Student: A tyrosine in one loop of this target, a bacterial DUF3850 domain-containing protein, meets both the framework and CDR3 of a nanobody.

Target: MSKTHHLKTDHDMFRAVIAGKKTCEIRFDDRGFKVGDTLILKETLYTGEEMKGSESMPLIYTGYEHMTKIKHILRGPVYGLMEGWVILSI

Starting nanobody: QVQLVESGGGLVQAGGSLRLSCAASGSTLSDYYVGWYRQAPGKQRDFLAVILINGGTQYADSVKGRFTISRDNAKNTAYLQMNSLKVEDTAVYYCAARDYLRLRTQYWGQGTQVTVSS

This is the structural model for those sequences.
């Protein structure tokens, strides 16, 4: 049975996916991604870097979302991708 | 480019209310995510509230239920209604805005002082 994963997505990366220009997600696999799983990409107001260690830029979603499915998973360590990290083809 | 000017700060007794205004010029505020922040002396600037372009709102836990952010697009102005004020709410209050198209750029107002006396 496939899972649905909700992923915080920086604004510029979100727009690149919507435009069809970015066809992958690079993530630390803390939840067991599998081929056929659904991803809900959720656009954030502040970037992950801006939110890092700051109470002045909390997690706020813009309300835009994009649903897609995992077609392929490349799992590190390989090709400079670190252990625990994955590239998810969408 | 948007310019933001806060007003409505001042001295108020604890338990009282105050409404801050953030008047925008140079651009239409309805195209922006608008937020309120505050900074007490010697502290980092804290997030208080945001109003999204779709009208949704979100608040910091410390002010939820006491503060209300709103926007009047006809007046090109955002507001922060502050009720049940406490001495610890004493700070300089700032509005800020992010253009939907340029979310990495944040425009700040000059700030308005709010002082809550016991």
């Amino acid at each position: 049975m496939s899972k649905t994963h909700h992923l915080k997505t920086d604004h510029d990366m979100f727009r690149a996916v919507i435009a069809g220009k970015k066809t992958c997600e690079i993530r630390f696999d803390d939840r067991g991604f599998k081929v056929g799983d659904t991803l809900i990409l959720k656009e954030t107001l502040y970037t992950g870097e801006e939110m890092k260690g700051s109470e002045s830029m909390p997690l706020i979603y813009t309300g835009y979302e994009h649903m897609t499915k995992i077609k392929h998973i490349l799992r590190g360590p390989v090709y400079g991708l670190m252990e625990g990290w994955v590239i998810l083809s969408i | 480019q948007v310019q933001l000017v806060e007003s409505g700060g001042g001295l108020v007794q604890a338990g009282g209310s105050l409404r801050l205004s953030c008047a925008a010029s140079g651009s239409t505020l309805s195209d922006y995510y608008v937020g309120w922040y505050r900074q007490a002396p010697g502290k980092q600037r804290d997030f208080l509230a945001v109003i999204l372009i779709n009208g949704g709102t979100q608040y910091a836990d410390s002010v939820k239920g006491r503060f209300t952010i709103s926007r009047d697009n006809a007046k090109n102005t955002a507001y922060l209604q502050m009720n049940s004020l406490k001495v610890e709410d004493t700070a300089v209050y700032y509005c800020a805005a992010r253009d939907y198209l340029r979310l990495r750029t944040q425009y700040w107002g000059q700030g308005t002082q709010v002082t809550v006396s016991s």

What surrounds it?

Tutor: Beside the target's Tyr46 lie Leu45, Ile60 and Thr62, with His11, Arg15 and Glu50 on helices. Numbering is sequential along each chain. Every structure and outcome here is a model's prediction, with no laboratory measurement behind it.

Student: What about the binder mutations valine 50 to isoleucine, arginine 102 to asparagine and arginine 104 to serine?

Tutor: Predicted affinity rises, making this the running best. Ile50 still rests against the target's Ile60, and position 102 stays unengaged. Ser104 gives up a salt bridge to target Asp12, while binder Arg98 gains packing on Leu45. No single mutation can be credited.

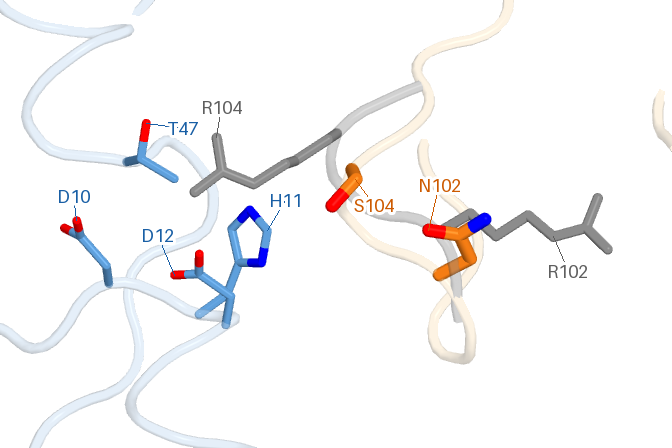
Arginine 104 to serine and arginine 102 to asparagine near target His11 and Asp12, with old side chains gray, new ones orange and the target blue. Each close-up shows one of several predicted models, with close polar atoms joined by dashes; the text follows the consensus of the predictions, so the two can differ.

Student: Arginine 98 to tyrosine, leucine 101 to phenylalanine and leucine 103 to tyrosine?

Tutor: Predicted affinity falls sharply, with no reliable pose. Arg98 normally pairs with the target's Glu50 and hydrogen-bonds to Leu45's backbone; a neutral ring cannot replace that charge.

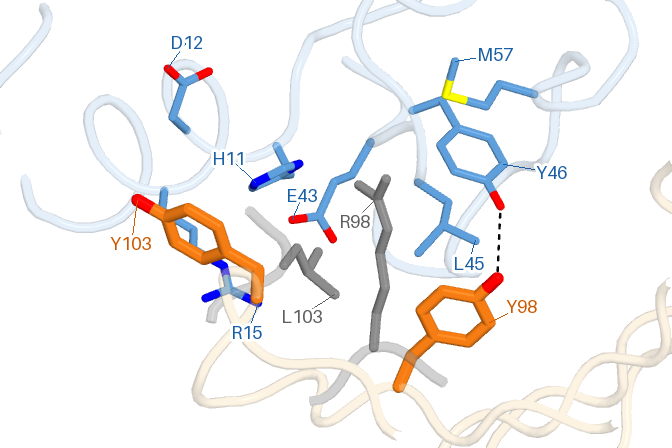
Leucine 103 to tyrosine and arginine 98 to tyrosine, with target His11, Leu45 and Tyr46.

Student: Leucine 52 to glutamine, leucine 101 to isoleucine and leucine 103 to tyrosine?

Tutor: This variant is far less likely to bind, by the model, and its placement is uncertain. Of these leucines, only Leu103 packs firmly, against target His11, so tyrosine may be too bulky there.

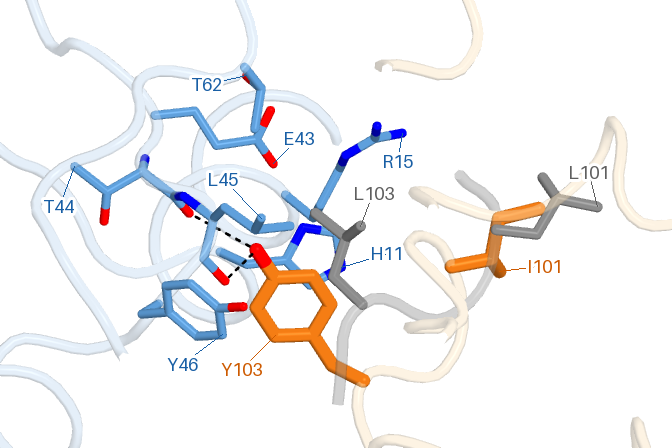
Leucine 103 to tyrosine and leucine 101 to isoleucine, with target His11 and Arg15.

Student: Tyrosine 33 to threonine, isoleucine 50 to glutamate and glutamine 58 to alanine?

Tutor: The predicted effect is strongly negative, and no dependable complex emerges. The ring covering target Leu45 and Thr62 goes, as does a hydrogen bond to Leu59's backbone. Glutamate probably also suits greasy Ile60 poorly.

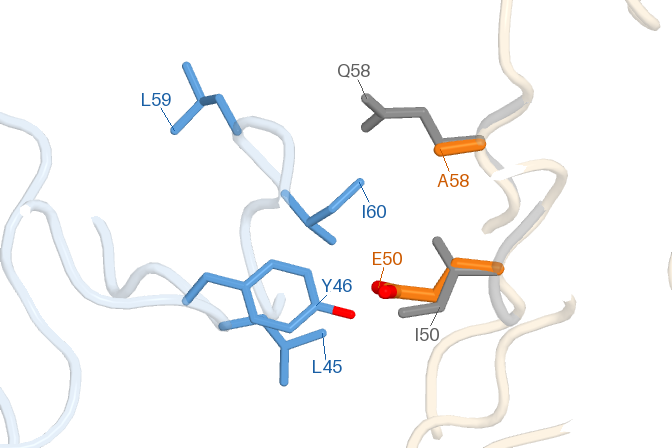
Glutamine 58 to alanine and isoleucine 50 to glutamate, overlaid on the earlier pose by target Leu59 and Ile60.

Student: Tyrosine 33 to arginine, arginine 98 to tryptophan and leucine 103 to tryptophan?

Tutor: Expect a much weaker binder, which the model cannot place confidently. The side chains contacting target Leu45, Glu50 and His11 change together, so the blame cannot be divided.

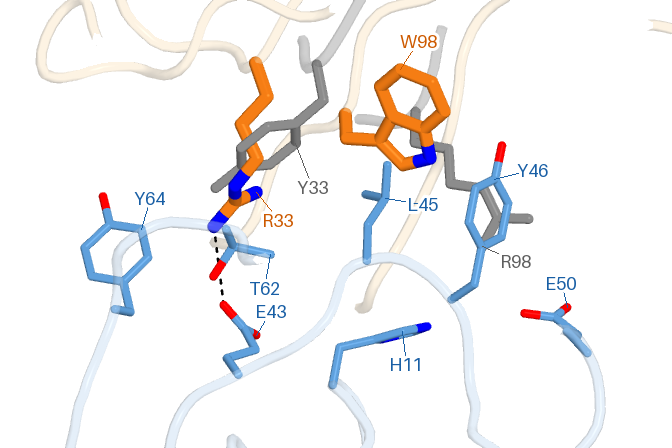
Arginine 98 to tryptophan and tyrosine 33 to arginine, with target Leu45, Glu50 and Thr62.

Student: Asparagine 54 to tyrosine and leucine 103 to serine?

Tutor: Predicted affinity decreases greatly. Tyr54 gains packing and a hydrogen bond with target Tyr64, but little Ser103 lets go of His11. That loss seemingly outweighs the gain.

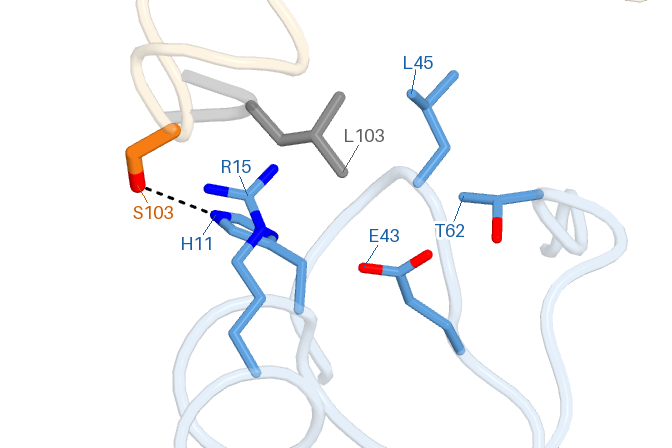
Leucine 103 to serine, with target His11 and Arg15.

Student: Tyrosine 33 to lysine, arginine 98 to valine and glutamine 106 to tyrosine?

Tutor: Predicted affinity drops steeply, leaving no trustworthy pose. Gln106 only grazes the target's Tyr46, so losing the ring on Leu45 and the charge at Glu50 seems the likelier cause.

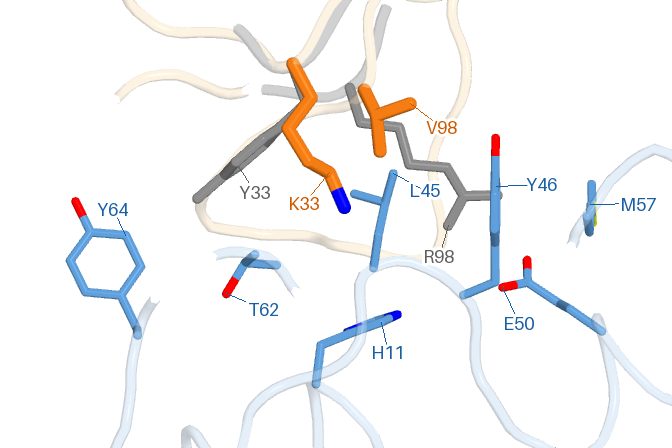
Tyrosine 33 to lysine and arginine 98 to valine, overlaid on the earlier pose by target Leu45 and Glu50.

Student: Tyrosine 32 to leucine and serine 104 to arginine?

Tutor: The predicted effect is positive, and this becomes the running best. Position 32 makes no lasting contact, and Arg104 merely brushes target His11 and Asp12. Elsewhere, binder Leu103 gains packing on Arg15, and binder Asp46 no longer sits near the target's like-charged Glu55, so the benefit may be indirect.

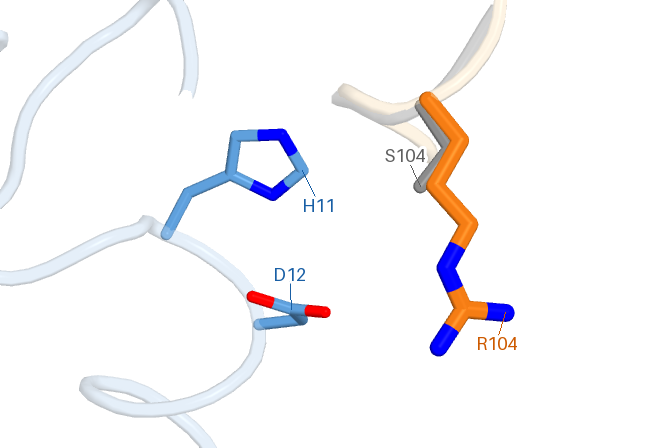
Serine 104 to arginine, with target His11 and Asp12.

Student: Tyrosine 33 to leucine, isoleucine 50 to valine and leucine 101 to lysine?

Tutor: By the model, binding is much less likely. Leu33 and Val50 keep their predecessors' partners, target Leu45, Thr62 and Ile60, and Lys101 still skims Arg15. The contacts leave the drop unexplained.

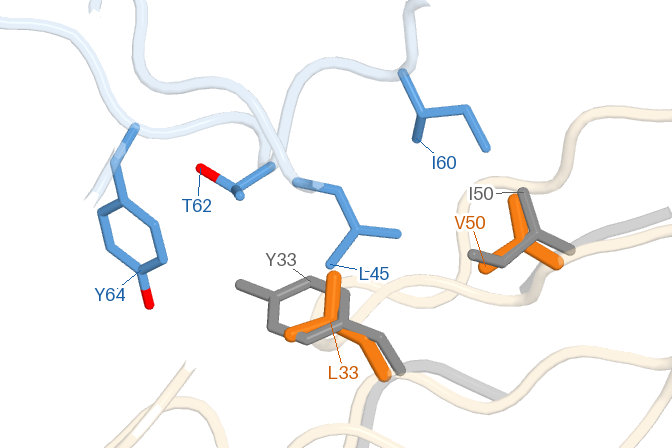
Tyrosine 33 to leucine and isoleucine 50 to valine, with target Leu45, Ile60 and Thr62.

Student: Tyrosine 100 to histidine, leucine 101 to tyrosine and arginine 104 to lysine?

Tutor: This is expected to be a stronger binder, and becomes the running best. His100 keeps the packing on target Tyr64 and its own backbone's bond to Arg15, adding another hydrogen bond to that arginine. Tyr101 and Lys104 contact little, so histidine is a plausible, unproven, contributor.

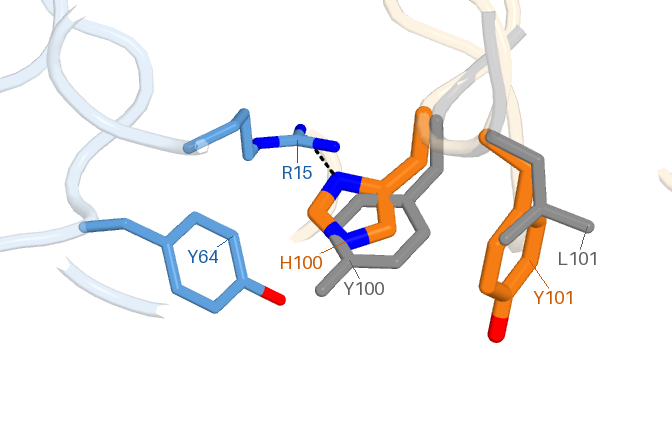
Tyrosine 100 to histidine and leucine 101 to tyrosine, with target Arg15 and Tyr64.

Student: Tyrosine 33 to arginine and leucine 103 to alanine?

Tutor: Predicted affinity plunges, and the model settles on no pose. A charge replaces the ring on target Leu45, and alanine is probably too short to span His11 and Arg15.

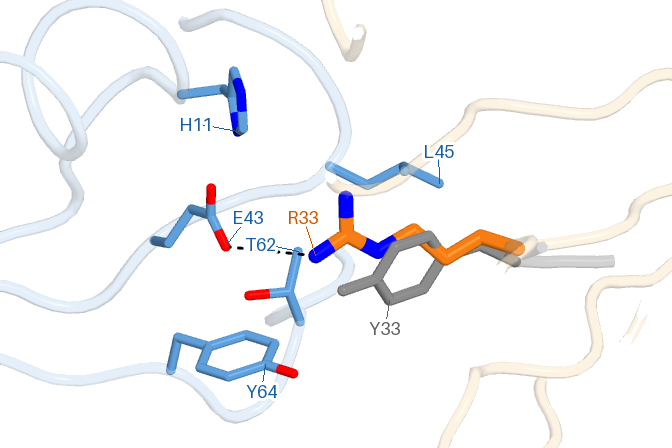
Tyrosine 33 to arginine, with target Leu45 and Thr62.

Student: Tyrosine 33 to histidine, isoleucine 53 to serine and arginine 98 to leucine?

Tutor: The predicted effect is heavily negative. His33 and Leu98 only graze target Leu45, and the Glu50 salt bridge disappears. Ser53 remains marginal, and new packing elsewhere apparently cannot compensate.

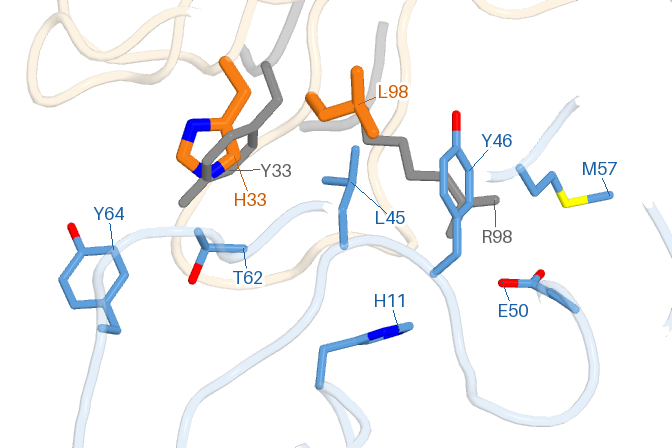
Arginine 98 to leucine and tyrosine 33 to histidine, with target Leu45, Glu50 and Thr62.

Student: Threonine 28 to alanine, isoleucine 50 to valine and histidine 100 to arginine?

Tutor: Predicted affinity decreases. Arg100 hydrogen-bonds to target Tyr64 but loses both bonds to Arg15, perhaps through charge repulsion. Ala28 stays unengaged, and Val50 still meets Ile60.

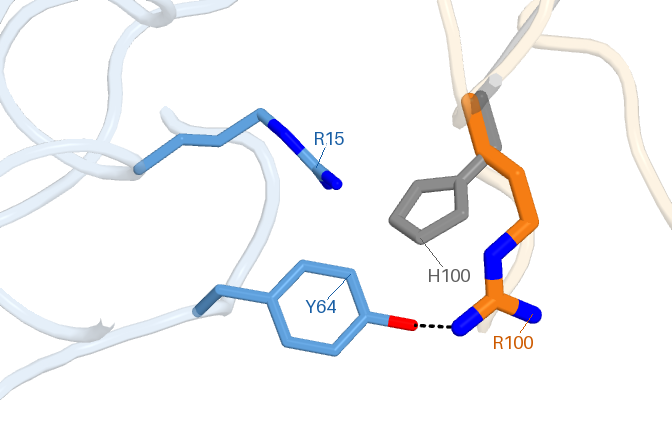
Histidine 100 to arginine, with target Arg15 and Tyr64.

Student: Isoleucine 50 to valine, isoleucine 53 to valine and glutamine 58 to aspartate?

Tutor: Predicted affinity holds about level, so the running best stays. Both valines preserve the old contacts, while Asp58 trades the bond to target Leu59 for packing on Ile60.

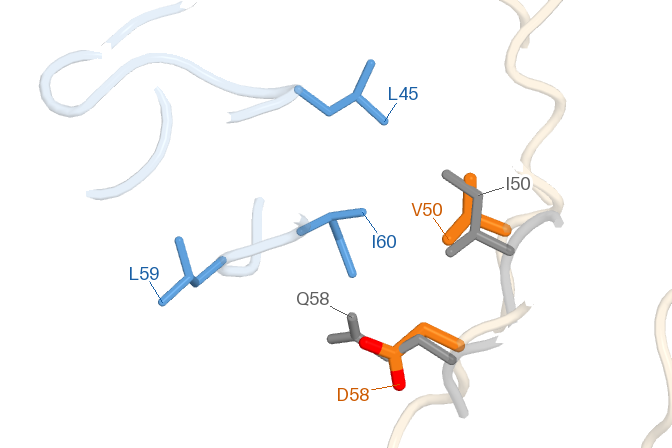
Isoleucine 50 to valine and glutamine 58 to aspartate, with target Leu59 and Ile60.

Student: Glutamine 58 to methionine and leucine 103 to histidine?

Tutor: A far weaker binder is expected. Met58 makes the same trade as aspartate, which points suspicion at His103. It hydrogen-bonds to target His11 but loses Arg15, and binder Arg98 loses its bond to Leu45.

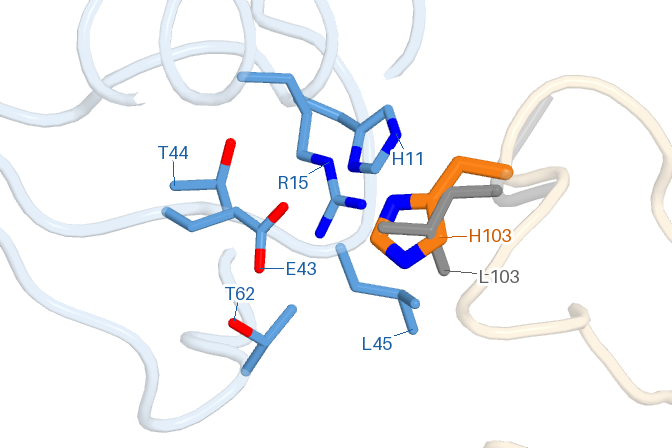
Leucine 103 to histidine, with target His11 and Arg15.

Student: Glutamine 58 to glycine and glutamine 106 to leucine?

Tutor: Predicted affinity falls. Gly58 loses touch with the target, and Leu106 lies against target Tyr46 without glutamine's ability to hydrogen-bond. Binder Arg98 also stops packing on that tyrosine.

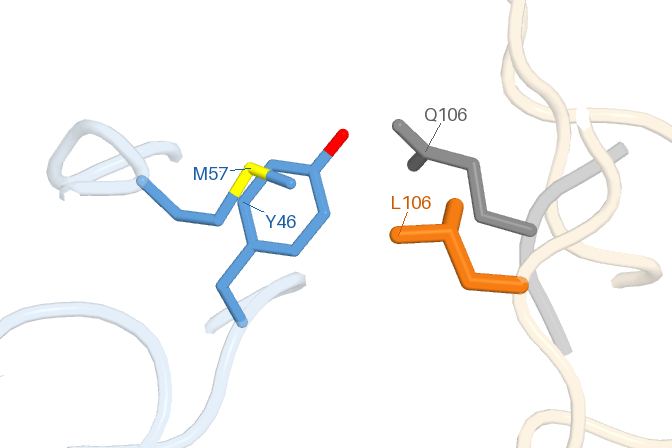
Glutamine 106 to leucine, with target Tyr46 and Met57.

Student: Leucine 103 to valine and lysine 104 to isoleucine?

Tutor: Predicted affinity falls a long way. Val103 still meets target His11 and Arg15, and Ile104 still brushes His11. Binder Asp46 again nears target Glu55, but the contacts hardly explain so large a loss.

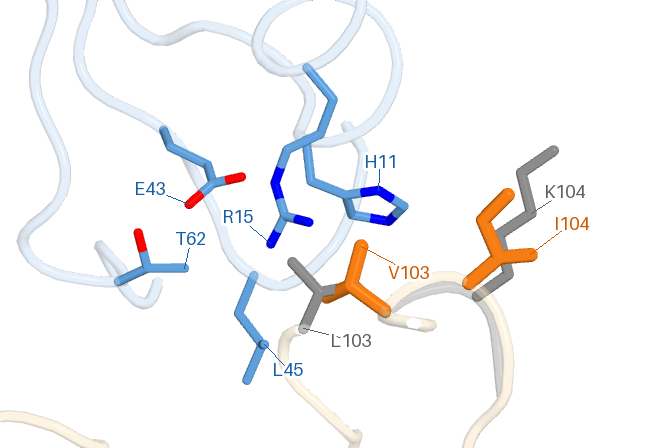
Leucine 103 to valine and lysine 104 to isoleucine, with target His11 and Arg15.

Student: Which design is best overall?

Tutor: The variant that introduces His100, which also carries Leu32, Ile50, Tyr101, Asn102 and Lys104. It has a confidently modelled interface and is predicted to bind far better than the start.

Final nanobody: QVQLVESGGGLVQAGGSLRLSCAASGSTLSDLYVGWYRQAPGKQRDFLAIILINGGTQYADSVKGRFTISRDNAKNTAYLQMNSLKVEDTAVYYCAARDHYNLKTQYWGQGTQVTVSS

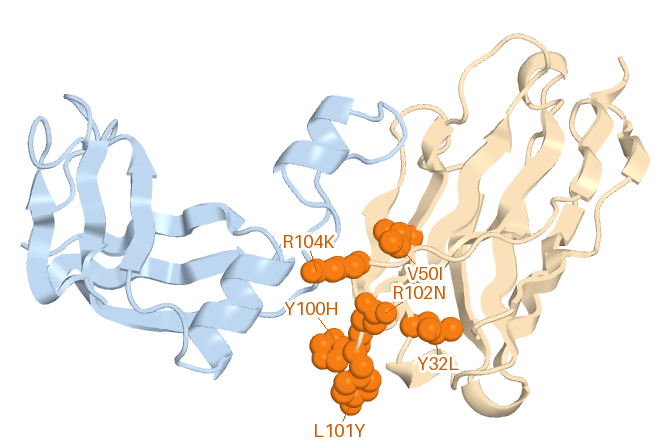
The final complex, with the target pale blue, the binder pale orange and changed side chains as orange spheres.

Student: What does this target want from a binder?

Tutor: The predictions favor binder Tyr33 over the target's Leu45 and Thr62, Arg98 reaching Glu50, and Leu103 against His11 and Arg15. Every variant replacing one of these fares far worse, though always alongside other mutations.

They also favor a neutral ring at binder position 100, with histidine bonding to target Arg15, and hydrogen-bonding partners for Tyr46 in binder Tyr37 and Gln106. Around target Ile60, the favored arrangement is the binder's Phe47, isoleucine or valine at 50, and glutamine or aspartate at 58. By the model, avoid acid at 50, positive charge at 100, and giving up Tyr33, Arg98 or Leu103 for new contacts elsewhere.